Designing a nanobody against a putative pre-16S rRNA nuclease

The starting design was a nanobody (VHH) set against a strand and nearby helices of a putative pre-16S rRNA nuclease from an Actinomycetota bacterium. All structures and outcomes here are a structural model's predictions, plausible but untested by experiment.

Target, possibly a single domain: MTTGLALVRKIALDIGSKRIGIAITDETNTLARPLTTIERSNVKTEAKMLTRIIKENEVDIIVAGMPVDLKGAKGVAAQNIEEYLEKLDKLTDTPIIRYDERFTTKIAEDFLRASGLKKGKRKKIIDEAAATIILQNYLEHAKKNQA

Starting nanobody, numbered sequentially: QVQLVESGGGPVEAGGSLRLSCAASGRDLSKYNIAWFRQAPGKEREFLSVLIKNGQVISIADSVKGRFTMSRDPAKITVYLQMNGLKPEDTAVYYCAANSSHVIWFDGDEDDYDDWGQGTQVTVSS

The binder's CDR3 ran along the target strand, with H102, I104 and F106 pairing backbone to backbone with target I96 and R98. Its CDR2 lay over target D60, I61, P95 and I97. Changes below are always to the binder.

1. Q56Y, V103L and I104S together ranked far lower than the start. The model could not place this candidate reliably. Q56 in CDR2 had hydrogen-bonded to target D60, while in CDR3, V103 had nestled against target L85, D89, I96 and R98, and I104 against I97. Serine offers little hydrophobic surface and favors strands less, but no single change could be blamed.

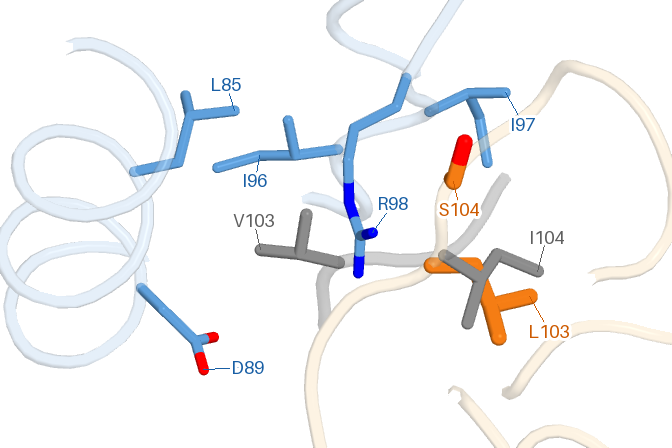
V103L and I104S overlaid on the earlier pose near target L85, D89 and I96 to R98, with old side chains gray, new ones orange and target residues blue. The close-ups each come from a single predicted structure, whose polar contacts are dashed; the description keeps to bonds found in a majority of the models.

2. N54H, F106W and D112Y were predicted to be strongly deleterious, and left the binding geometry uncertain. N54 had hydrogen-bonded to the target's D60 backbone, D112 had formed a salt bridge with target R98, and F106 had sat among target I97, Y99, Y138, H141 and A142. Tryptophan may have been too large for that site.

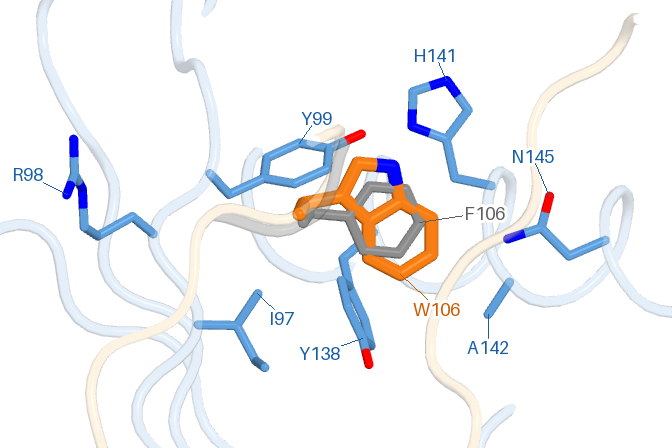
F106W among target I97, Y99, Y138, H141 and A142.

3. D112G was predicted to be neutral. Glycine gave up CDR3's salt bridge to target R98, while binder H102 gained a hydrogen bond to the target's D89 backbone. The salt bridge appeared dispensable, or its loss was offset. The starting design was retained.

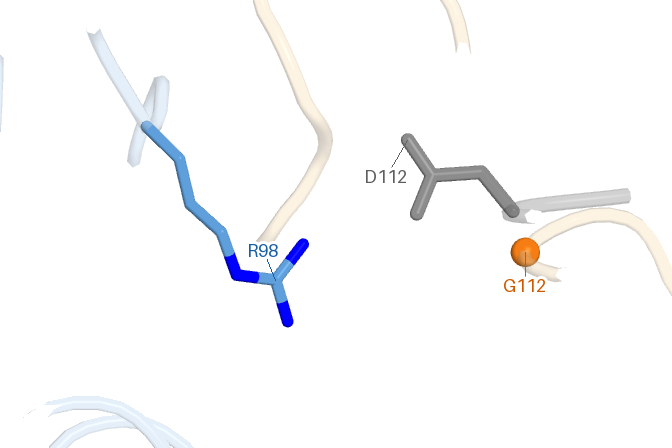
D112G beside target R98.

4. With I52P, predicted affinity was much lower. Isoleucine at this CDR2 position had touched target I61 and P95, whereas proline reached only P95. Binder Q56 and I58 also lost their hydrogen bonds to target D60 and N145, although H102 gained one to D89. Proline restricts the backbone and lacks an amide hydrogen, so it probably distorted CDR2.

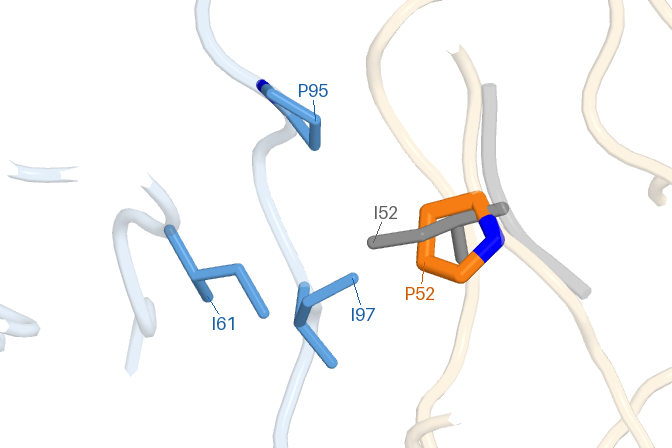
I52P near target I61, P95 and I97.

5. The candidate with I52L, N54I and F106S was far inferior by the score. No dependable complex emerged. Isoleucine could not reproduce N54's side-chain hydrogen bond to target D60, and serine removed the ring that had filled the site beside target Y99 and Y138. Either loss, or the reshaping at 52, could have mattered.

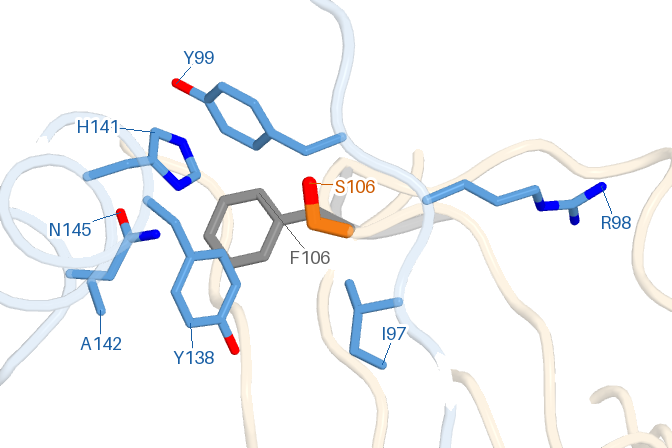
F106S among target I97, Y99, Y138, H141 and A142.

6. S59Y with S101E ranked lower. Position 59 in CDR2 only grazed target N145 with either side chain. In CDR3, S101 had hydrogen-bonded to target D89, but glutamate found no lasting partner, and binder H102 lost its backbone hydrogen bond to D89. Repulsion between the two acids was a plausible cause.

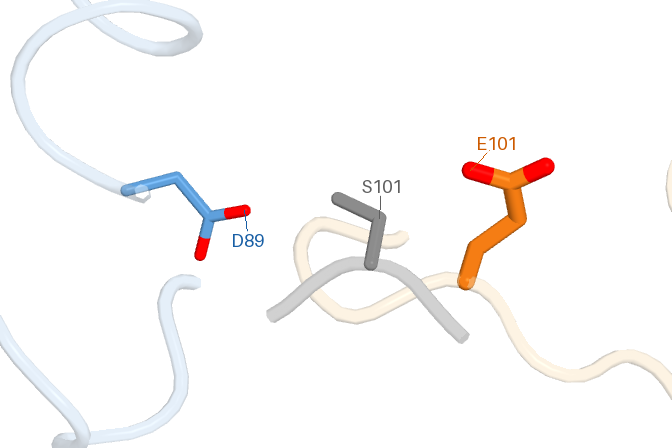
S101E beside target D89.

7. I52Y and Q56Y gave much lower predicted affinity, with no trustworthy placement on the target. Large rings replaced both the compact contact with target I61 and P95 and the amide that bonded to D60. Crowding may have been responsible. Q56Y had now appeared in two poor candidates, though never alone.

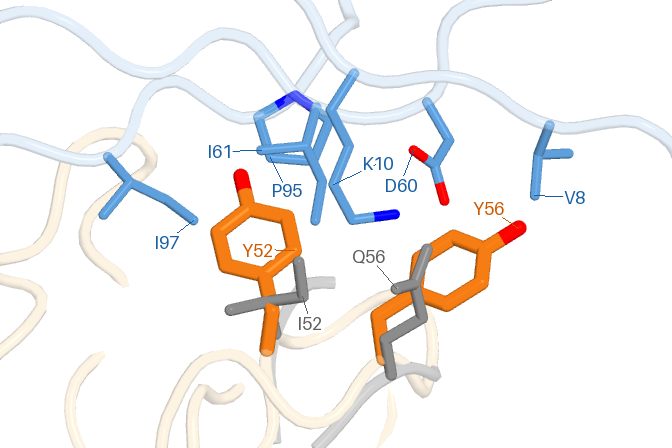
I52Y and Q56Y near target K10, D60, I61, P95 and I97.

8. Combining I58D, H102E and D112K was predicted to be highly deleterious. The model settled on no clear pose. Aspartate put charge where I58 had covered hydrophobic target I97, glutamate replaced a histidine lying against acidic D89 and D93, and lysine replaced the partner of basic R98. Each was a plausible chemical mismatch.

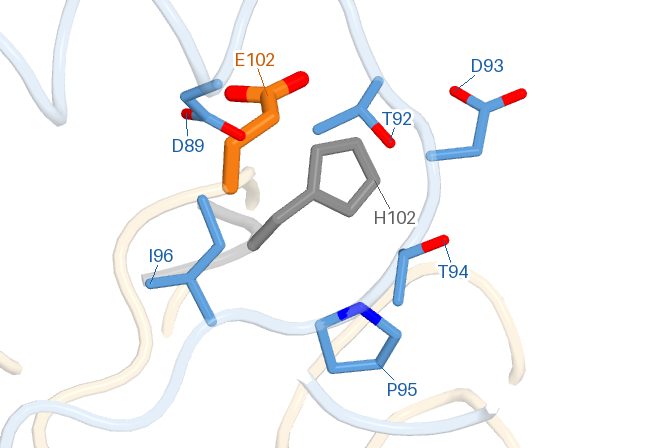
H102E overlaid on the earlier pose near target D89, T92, D93 and I96.

9. I52V, Q56E and I104V ranked higher, and this candidate became the best design so far. V52 touched target P95 and I97 instead of I61 and P95, while binder N54 took up contact with I61 and gained a hydrogen bond to D60. E56 exchanged its hydrogen bond to D60 for a salt bridge with target K10, though it remained near D60's like charge. V104 lost contact with I97 but kept the strand pairing, as suits a β-branched residue. The credit could not be divided among the changes.

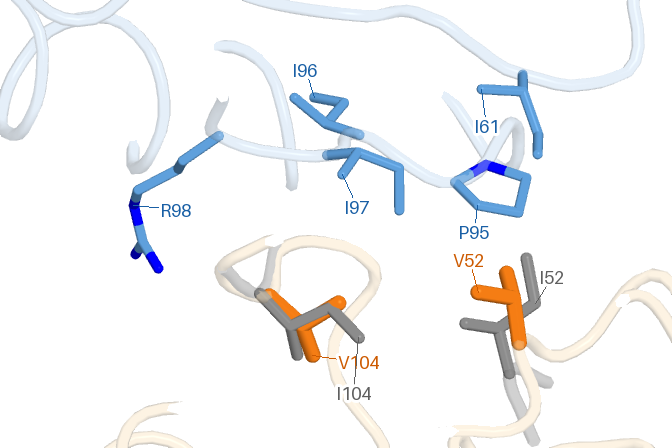
I52V and I104V near target I61 and P95 to R98.

10. Adding V52F, I58M and W105K made the design far inferior by the score. F52 traded target P95 for I61, and M58 left I97 for I61 and Y138. W105 in CDR3 had spread across target M66, K74 and R98; lysine kept only R98 and formed a salt bridge with D100. That charge pair, and a new contact from binder K65 to target N145, apparently could not make up for the lost aromatic surface or the rearranged CDR2 contacts.

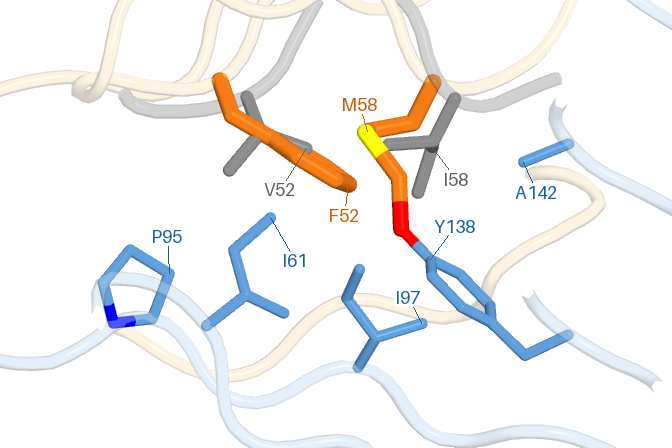
V52F and I58M near target I61, P95, I97 and Y138.

11. I34M and H102N were predicted to be beneficial, and both were carried forward. Position 34 in CDR1 stayed clear of the target. N102 preserved histidine's backbone bonds, added hydrogen bonds to the target's D89 side chain and D89 and T92 backbone, and reached T94. Binder K65 also came against target N145. A small amide that both donates and accepts hydrogen bonds seemed well suited to this polar corner, although an indirect contribution from M34 remained possible.

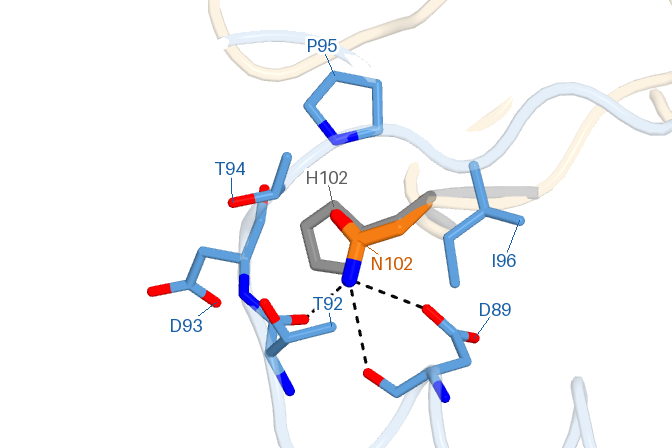
H102N beside target D89 and T92 to I96.

12. S59R, N102H and V103I left the ranking about level with candidate 11, which remained the best design so far. R59 hydrogen-bonded to target N145, I103 added contact with L85, and binder K53 engaged D93 and P95. Histidine, however, gave up asparagine's bonds to the D89 and T92 backbone and its contact with T94. Gains and losses may have cancelled.

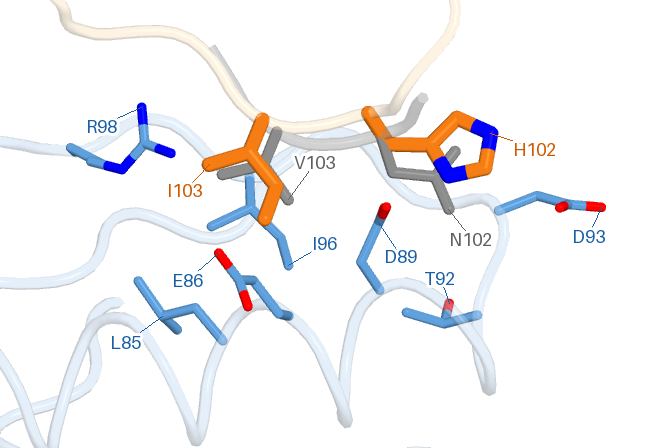
N102H and V103I near target L85, D89, T92, D93, I96 and R98.

13. With E56N, V103T and V104I, predicted affinity was essentially unchanged, and none was kept. N56 hydrogen-bonded to target D60 in place of the K10 salt bridge, T103 gained hydrogen bonds to D89, and I104 regained contact with I97. Meanwhile, binder N54 lost contact with target I61, and N102 lost a hydrogen bond to D89.

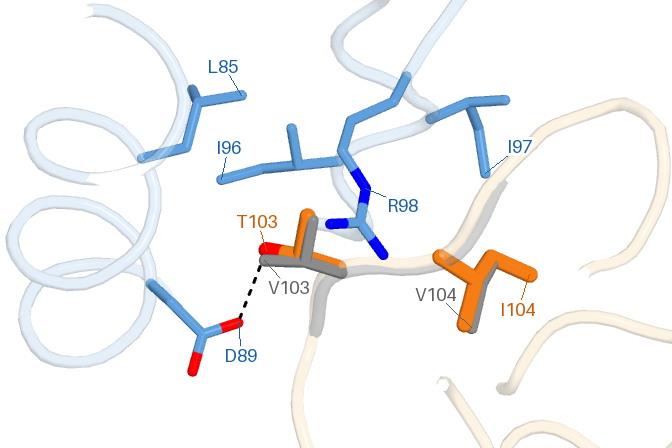
V103T and V104I near target L85, D89 and I96 to R98.

14. V103T alone was superior by the score and became the best design so far. Threonine kept valine's branched shape against target I96 and R98, and hydrogen-bonded to D89 through both backbone and side chain, while binder N102 again lost a bond to D89. A hydroxyl probably suited this acidic neighbor better than a methyl group. By inference, E56N, V104I or both had masked this benefit in candidate 13.

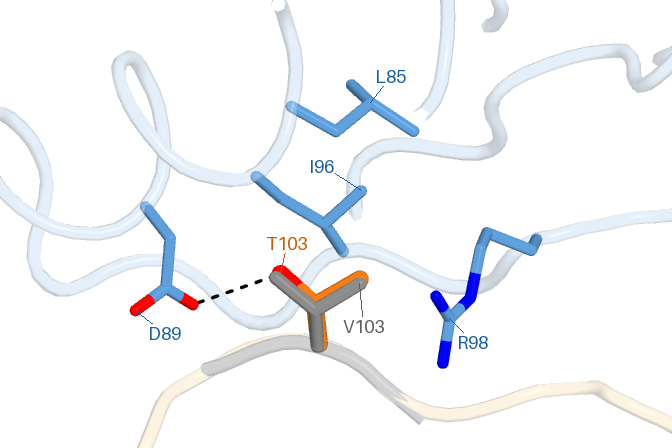
V103T near target L85, D89, I96 and R98.

15. D112E ranked lower and was not kept. Glutamate retained aspartate's salt bridge with target R98, so the contacts did not explain the drop, particularly as glycine had been tolerated here earlier.

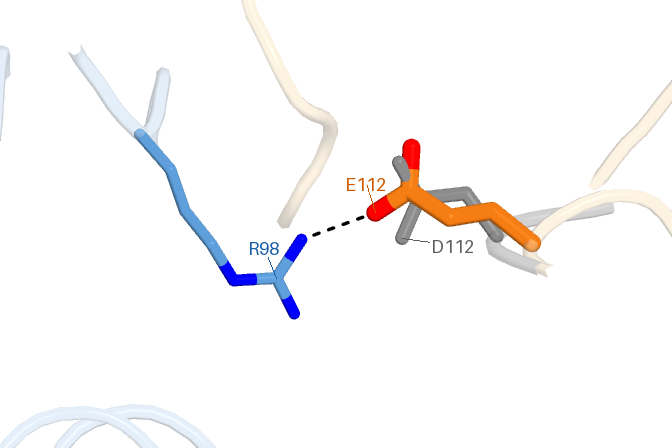
D112E beside target R98.

Candidate 14 was the best overall, carrying I34M, I52V, Q56E, H102N, V103T and I104V. It ranked far higher than the start, and its interface was predicted with confidence.

Final nanobody: QVQLVESGGGPVEAGGSLRLSCAASGRDLSKYNMAWFRQAPGKEREFLSVLVKNGEVISIADSVKGRFTMSRDPAKITVYLQMNGLKPEDTAVYYCAANSSNTVWFDGDEDDYDDWGQGTQVTVSS

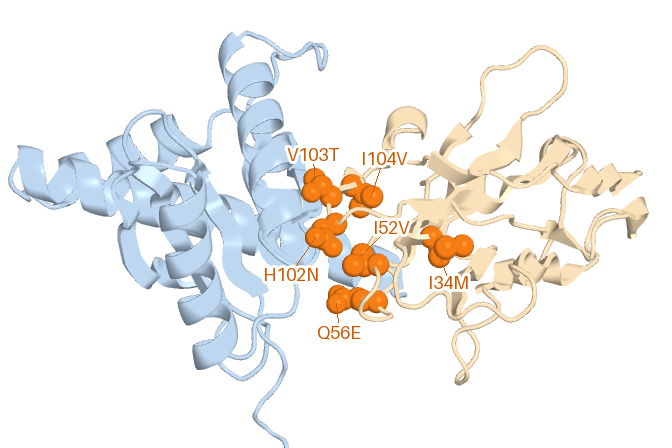
The final complex, with the target pale blue, the binder pale orange and side chains that differ from the start as orange spheres.

For this target, the predictions favored a CDR3 that paired with the target strand at I96 and R98. They favored small polar side chains facing target D89, especially threonine at binder 103 and probably asparagine at 102, followed by a β-branched residue at 104. The best design also kept W105 against target M66 and R98, and F106 beside Y99 and Y138. In CDR2, it used aliphatic V52 and I58 over target P95 and I97, N54 to bond with D60, and E56 to pair with K10.

The predictions argued against proline at 52 and glutamate at 112. They also disfavored acids at 101 or 102, large rings at 52 or 56, charge at 58, and replacing W105 or F106, although those changes were seen only in combination.